Interviewer: What chemical problem does this site on a membrane protein from Asticcacaulis pose?

Designer: It is built largely from loops, with hydrophobic side chains lying among charged ones. A binder has to cover the greasy parts without stranding a charge away from water or a partner.

Interviewer: The target sequence is: MQHMGYLAIALICLTACSPASTDTAPAEDNSEPASAPAKVSALPAHSLNGVDLDQPLTLLGTEPFWSVTASPSGIVFKRPDEADITLSAAPFTAMADTAELRHDELTMTLTATTCSDGMSDRAYPLTAQVTYKGKIMQGCAAPTSDLQADRP

The starting minibinder, 71 residues long, is: QPALYFFYLLLNDDYSKEELREYMYRFYKRNPELAPVLEKKFEELLKAKDKKSRRRLAREFMEEIRRYRRQ

Folding the sequences together gives this model.
């Protein structure tokens, strides 16, 4: 319980990074023109619906029951009756309202739409779809740290 | 859904049995007709000794819930 209060406050710190984006470019040298001075902070290289795509993400669904953890250390696809599938890390490619990661026979698609499984009060910031061997599975996605911090 | 995330954590051995019981108690309060149907499956799930059995039982538990919702 004590851990939950601490982590919730940490989410507010993301706002603090926004103000720095304007100060980091002291208009010195003109090397900056057109340079998107790599908003260097802890800002994500990719984001979708406010979610940094380079952090560990968990995708999950219930028809059938499945989960994927995608992180800088790798991708793990789990199903209750099948052996886990472990793949090397790969980044998501972000588009306007979606992001995609294709790795071998596994394709993960995230959509910038809040998601609920319809049976709980938990809202997930992203909608997820996984395709594996031609089979399409629907679900939700969120940062893995959020799921670990906000236990049901 | 709490049950969905709960089963995901179970697949990763990231939850205690006491936490599972508490969440299922809340679920049964919201779905009282499901308690007598699901209680045996839940007890089997708690007794699973290895990860493979636990995953299979978790899937069967979820399918039982879906079956009753469709009826």
């Amino acid at each position: 319980m004590q851990h939950m209060g601490y982590l919730a406050i940490a989410l507010i710190c993301l706002t603090a990074c926004s103000p720095a984006s304007t100060d980091t470019a002291p208009a010195e040298d003109n090397s900056e023109p057109a340079s998107a001075p790599a908003k260097v902070s802890a800002l994500p290289a990719h984001s979708l619906n406010g979610v940094d795509l380079d952090q560990p993400l968990t995708l999950l669904g219930t028809e059938p029951f499945w989960s994927v953890t995608a992180s800088p250390s790798g991708i793990v696809f789990k199903r209750p009756d099948e052996a886990d599938i472990t793949l090397s890390a790969a980044p998501f490619t972000a588009m306007a309202d979606t992001a995609e990661l294709r790795h071998d026979e596994l394709t993960m698609t995230l959509t910038a739409t809040t998601c609920s499984d319809g049976m709980s009060d938990r809202a997930y910031p992203l909608t997820a779809q996984v395709t594996y061997k031609g089979k399409i599975m629907q679900g939700c996605a969120a940062p893995t740290s959020d799921l670990q911090a906000d236990r049901p | 859904q709490p049950a969905l995330y709960f089963f995901y954590l179970l697949l990763n051995d990231d939850y205690s049995k006491e936490e599972l019981r508490e969440y299922m108690y809340r679920f049964y309060k919201r779905n009282p007709e499901l308690a007598p149907v699901l209680e045996k499956k839940f007890e089997e799930l708690l007794k699973a000794k290895d990860k493979k059995s636990r995953r299979r039982l978790a899937r069967e538990f979820m399918e039982e819930i879906r079956r009753y919702r469709r009826q």

What kind of evidence do we have?

Designer: Every structure of the complex and every effect on binding is computed, with nothing measured.

Interviewer: What does L4M/Y8L/R59A do to the binder?

Designer: Predicted binding is about the same. The mutations put methionine in the opening loop, remove an aromatic ring from helix 1 and take a charge off helix 4. Neither this mutant nor the start docks convincingly, so the start remains the working design.

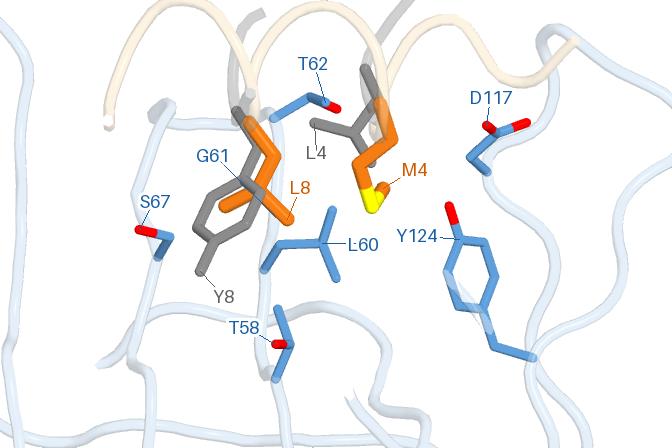
L4M and Y8L with target Leu60, Thr62 and Tyr124; close-ups show old side chains in gray, new ones in orange and target residues in blue. In every panel, a dashed line is a polar contact in that particular model; the text counts only contacts that most of the models share.

Interviewer: And F7Y, in helix 1?

Designer: It makes no real difference to predicted binding and is dropped. With a hydroxyl added to the ring, the binder still has no reliable placement.

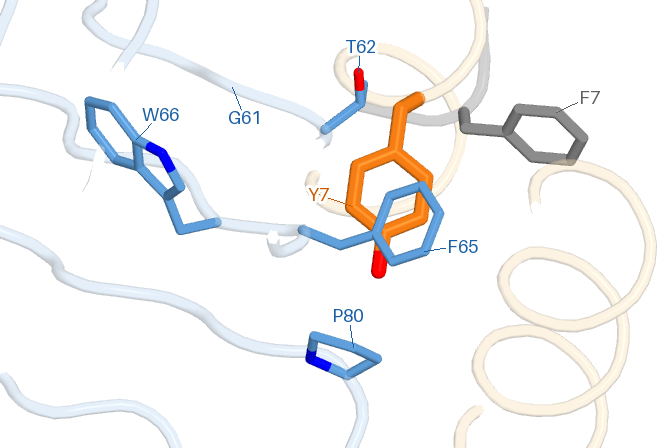
F7Y with target Thr62, Phe65 and Trp66.

Interviewer: What about R59Q?

Designer: Again predicted binding holds level, and the start stays. A neutral amide at this helix 4 position leaves the docking too uncertain to interpret.

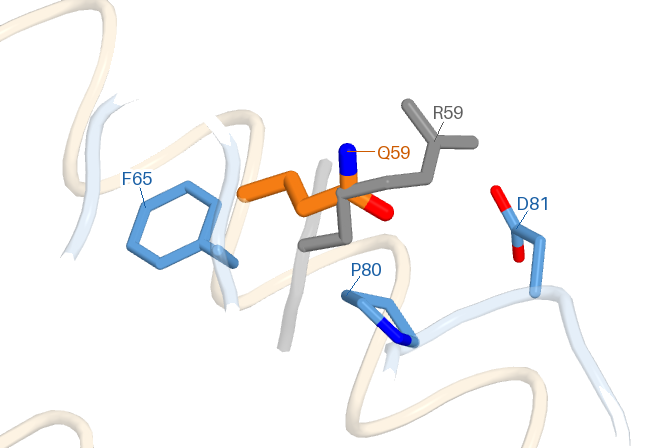
R59Q with target Phe65, Pro80 and Asp81.

Interviewer: What happens with R69L, near the end of helix 4?

Designer: Predicted binding is far stronger, and this becomes the working design. A defined pose appears, with binder Leu69 grazing target Gly118 and Met119. Leucine plausibly suits a methionine neighbor better than charged arginine does, though such light contact hardly explains so large a gain.

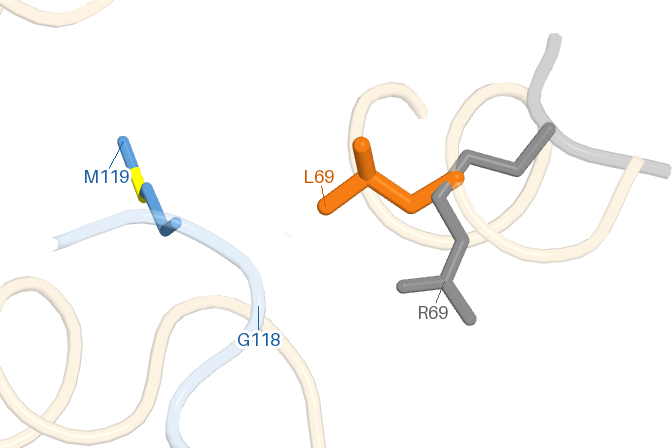
R69L with target Gly118 and Met119, the old binder overlaid on the new pose.

Interviewer: And Q1N on top of that?

Designer: Predicted binding is weaker, so glutamine stays. Binder Gln1 hydrogen-bonds to target Thr62 and the backbones of Thr62 and Gln138, and rests against Gly139. Asparagine, one carbon shorter, only brushes target Ser120 and Asp121, while binder Phe7 loses target Trp66. The shorter amide probably cannot reach the old partners in this pose.

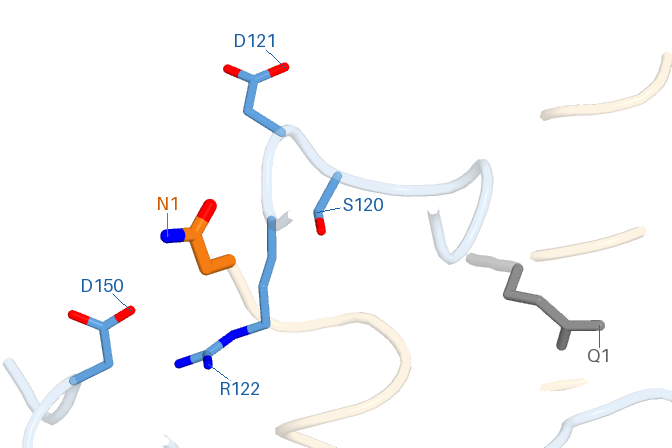
Q1N with target Ser120 and Asp121, the old binder overlaid on the new pose.

Interviewer: How does A3K/E19L/R59Y fare?

Designer: It weakens predicted binding and is set aside. Binder Ala3 sits against target Met119, whereas lysine makes only glancing contacts. In helix 2, binder Leu19 cannot keep glutamate's salt bridge to target Arg151. Binder Tyr59 still lies against target Phe65 and Pro80 and adds Arg79, but gives up the bridge to Asp81. Contacts with target Lys78 also go. The lost charge pairs may matter, but no mutation can be singled out.

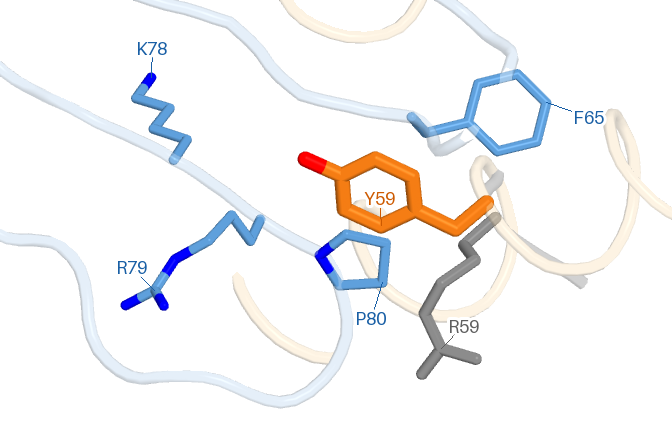
R59Y with target Phe65, Arg79 and Pro80, the old binder overlaid on the new pose.

Interviewer: What about E63F, in helix 4?

Designer: Weaker predicted binding, so glutamate stays. Binder Glu63 leans on target Phe65, which the new ring scarcely reaches, although binder Leu11 gains contact with target Ser67. An aromatic neighbor apparently offers little unless the geometry lets the rings meet.

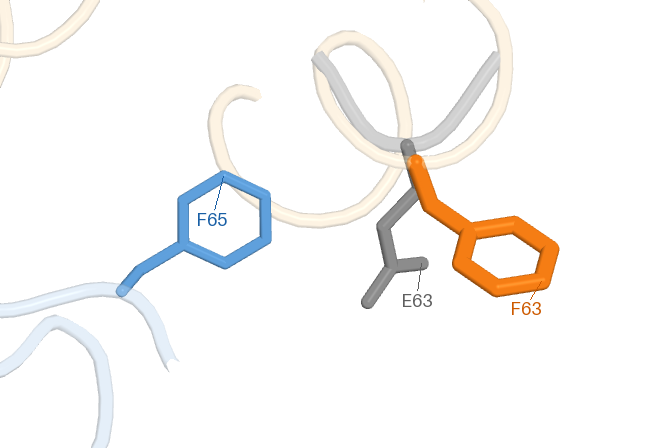
E63F with target Phe65.

Interviewer: And Y5N/F7W/N12M?

Designer: Predicted binding is stronger, and all three mutations enter the working design. The pose shifts. Binder Phe7 contacts target Thr62, Phe65 and Trp66; the larger tryptophan leaves Trp66 but adds Leu60, Asp117 and Met119. Binder Asn5 keeps only target Pro152 from tyrosine's broad network, and binder Met12, in helix 1, trades a hydrogen bond to target Lys78 for light contacts. Binder Leu4 leaves target Leu60, Gly61 and Thr62, while binder Leu11 gains target Ser67. The indole may help by spanning separate target loops, but this mutant cannot apportion the credit.

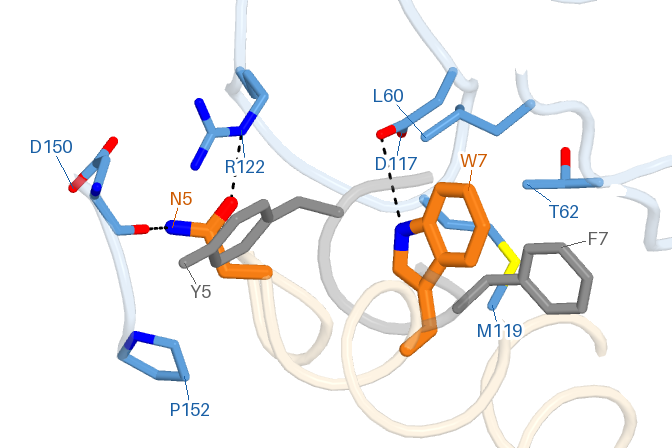
F7W and Y5N with target Leu60, Thr62, Asp117, Met119 and Pro152.

Interviewer: What does R56F do in helix 4?

Designer: The mutant is predicted to bind more weakly and is dropped. Binder Arg56 skims target Asp81, while phenylalanine finds no lasting partner. Binder Leu9 gains target Arg151, but binder Trp7 and Arg59 lose their packing against target Met119 and Asp81, respectively. A positive charge may help hold this helix beside the acidic loop.

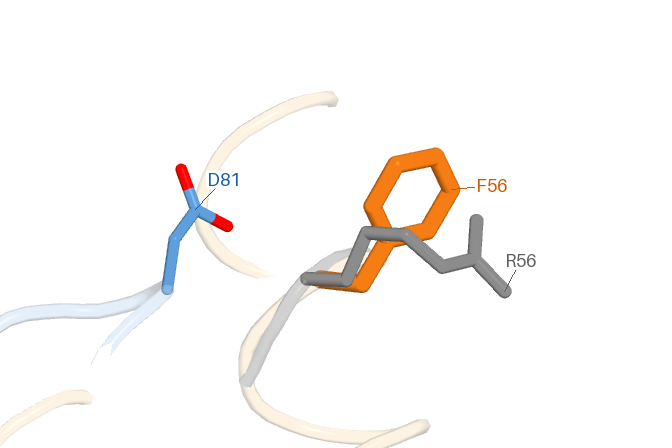
R56F with target Asp81.

Interviewer: What about N5K/D14Q/K51N?

Designer: Predicted binding is far weaker, with no dependable pose, and none of these carries forward. In the working design, binder Asn5 touches target Pro152, and binder Asp14, in the loop after helix 1, holds target Arg151 by a salt bridge and a backbone hydrogen bond. Binder Lys51, in helix 4, pairs with target Asp84 despite the like charge of nearby Lys78. Neutral amides cannot form those salt bridges, which may contribute.

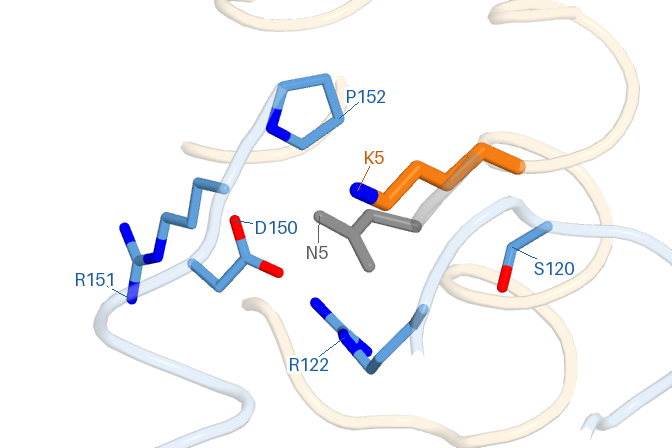
N5K with target Arg122, Arg151 and Pro152.

Interviewer: And R66N, in helix 4?

Designer: Predicted binding weakens, so arginine stays. Both residues hydrogen-bond to the backbone of target Thr62, but arginine also lies along target Phe65 and Met119, whereas asparagine meets target Glu63. The pose moves, taking binder Trp7 off target Asp117 and Met119, and binder Leu11 off target Trp66, despite new contacts from the opening loop. Arginine's length seems useful as packing surface.

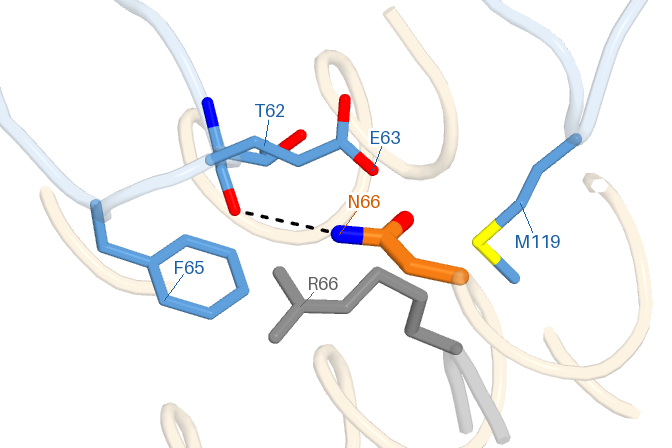
R66N with target Thr62, Glu63, Phe65 and Met119.

Interviewer: How does M62Y do, in the same helix?

Designer: Far weaker predicted binding rules it out. Binder Met62 fits against target Phe65, and with tyrosine the binder has no convincing placement. A flexible methionine can probably mold itself to that ring where a rigid, bulkier side chain cannot.

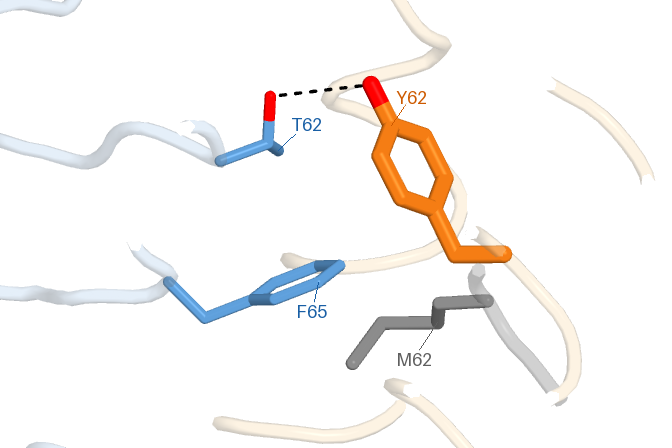
M62Y with target Thr62 and Phe65.

Interviewer: What comes of L4E/L11K/D14Y?

Designer: Predicted binding is much weaker, the docking becomes uncertain, and the mutant is discarded. Binder Leu4 only skims the target, but Leu11 nestles against target Phe65, Trp66 and Ser67, where a charge would likely be costly to bury. Replacing binder Asp14 also removes the charge that pairs with target Arg151. The separate effects are unresolved.

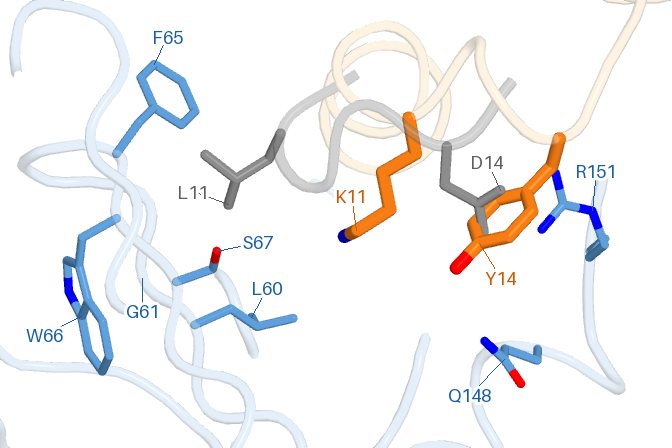
D14Y and L11K with target Phe65, Trp66 and Arg151, the mutant overlaid on the earlier pose.

Interviewer: And N5Y, which restores the starting residue?

Designer: Predicted binding is far weaker, so asparagine stays. Binder Asn5 merely rests on target Pro152. Tyrosine instead hydrogen-bonds through its backbone to target Asp117 and Tyr124, contacts Arg122 and Leu147, and bonds to Leu147's backbone. But the pose shifts: although the binder's tip gains bonds to target Thr62, its Trp7 loses target Asp117 and Met119, and its Leu11 loses target Trp66. Tyrosine's local gains seem to come at the expense of helix 1. This isolates Asn5 as valuable alongside binder Trp7 and Met12.

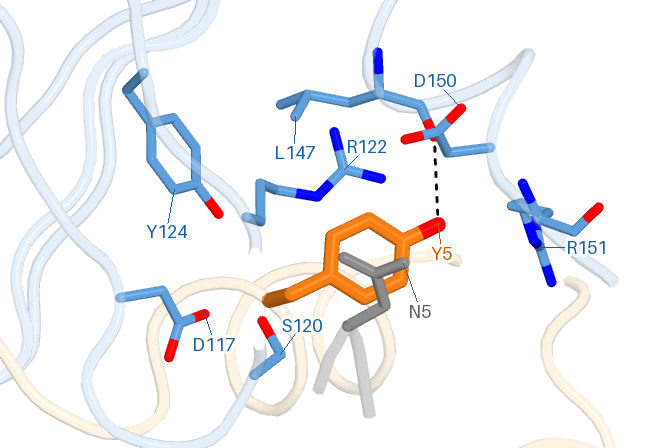
N5Y with target Asp117, Arg122, Tyr124 and Leu147.

Interviewer: What about A3G/W7R/R70F?

Designer: It greatly weakens predicted binding, leaves no trustworthy pose and is dropped. Binder Ala3 has no steady partner to lose, though glycine may loosen the loop. Arginine replaces the broadly packed indole of binder Trp7, and losing binder Arg70 removes a salt bridge from helix 4 to target Glu63. Any of these could contribute.

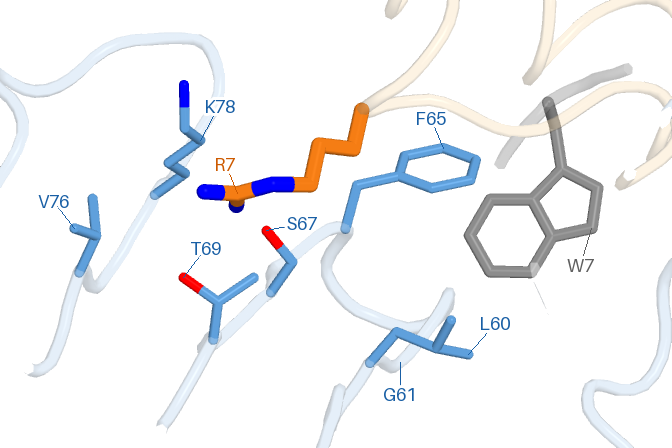
W7R with target Leu60, Phe65 and Lys78, the mutant overlaid on the earlier pose.

Interviewer: And W7Y/Y8T/R55Y?

Designer: Predicted binding is again far weaker, without a settled pose, so the working design stands. Smaller side chains replace binder Trp7 and Tyr8, the latter of which lies against target Leu60 and Leu147. Binder Arg55, in helix 4, contacts target Pro80 and forms a salt bridge with Asp84 that tyrosine cannot. Reduced coverage and the missing charge are both plausible causes.

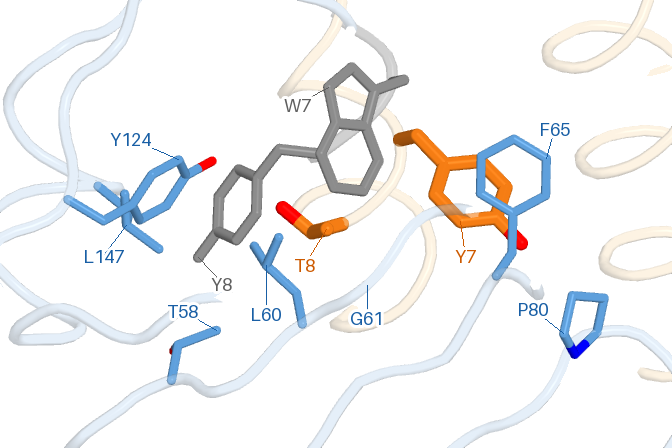
W7Y and Y8T with target Leu60, Phe65 and Leu147.

Interviewer: What does Q1N do in the present working design?

Designer: Here predicted binding is far stronger, and the mutation is kept. Binder Gln1 now only brushes target Met119 and Ser120, and asparagine has no stable contact. Elsewhere, binder Tyr8 gains a hydrogen bond to the backbone of target Leu147, and binder Leu9 settles against target Arg151. Glutamine no longer has its earlier hydrogen bonds to lose, which may explain the reversal. The benefit looks indirect, since position 1's own contacts do not account for it.

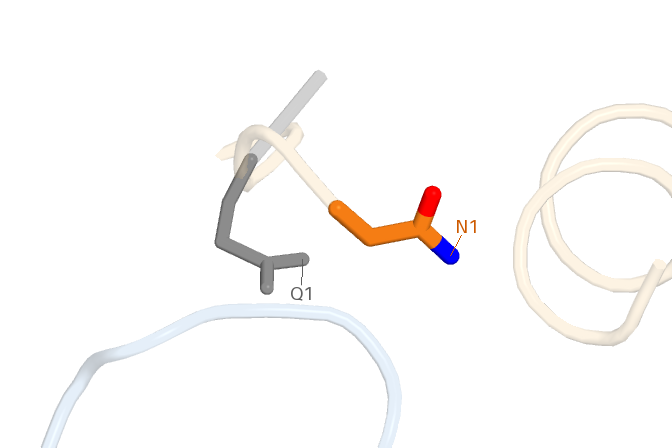
Q1N, the old binder overlaid on the new pose, with no target residue near enough to draw.

Interviewer: And L4M/L11N/K47R?

Designer: Much weaker predicted binding means it is not kept. Binder Asn11 hydrogen-bonds to target Ser67 but gives up leucine's packing against Phe65, Trp66, Ser67 and Pro80. Binder position 4 goes from light contacts to lying against target Leu60, Gly61, Thr62 and Tyr124, and in the shifted pose binder Trp7 loses target Leu60, Thr62 and Asp117. Position 47, in helix 3, has no steady contact either way. Methionine may compete with the tryptophan while asparagine loosens the hydrophobic center.

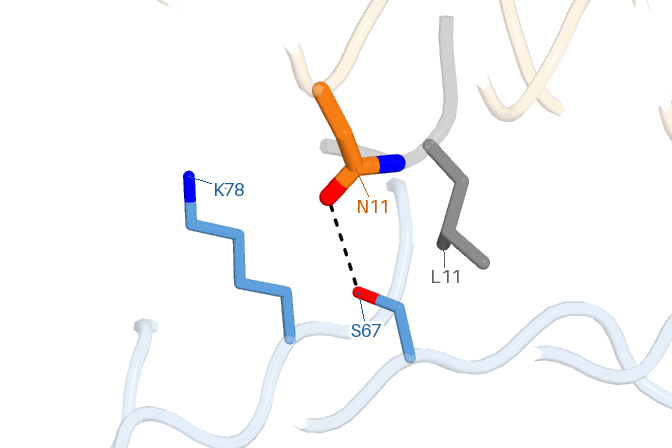
L11N with target Ser67 and Lys78, the old binder overlaid on the new pose.

Interviewer: Which design comes out best overall?

Designer: The one carrying Q1N/Y5N/F7W/N12M/R69L, with a confidently modelled interface and far stronger predicted binding than the start. Its sequence is: NPALNFWYLLLMDDYSKEELREYMYRFYKRNPELAPVLEKKFEELLKAKDKKSRRRLAREFMEEIRRYLRQ

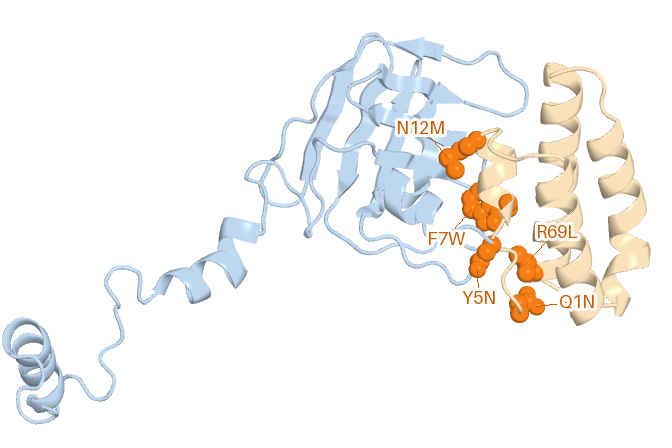
The whole final complex, with the target pale blue, the binder pale orange and side chains that differ from the start as orange spheres.

Interviewer: So what does this target want from a binder?

Designer: The predictions favor a hydrophobic center on helix 1: a broad tryptophan at binder position 7, spanning target Leu60, Phe65 and Met119, and a leucine at 11 against target Phe65 and Trp66. Beside them, binder Tyr8 hydrogen-bonds to target Arg122 and Leu147. Helix 4 adds cover over target Phe65 and Met119 with a flexible Met62, a long Arg66 and a nonpolar Leu69.

Around that center they favor matched charges: binder Asp14 and Glu19 for target Arg151, and binder Arg55, Arg59 and Arg70 for target Asp84, Asp81 and Glu63, respectively. Those pairs are supported by the modelled contacts and by combined mutations, so their individual worth is uncertain.

In the opening loop, they favor a small asparagine at 5, and at 1 only once Y5N/F7W/N12M is present. They disfavor aromatic replacements at binder positions 56, 62 and 63, probably polar residues at 11, and mutations that gain local contacts while pulling binder Trp7 from its place.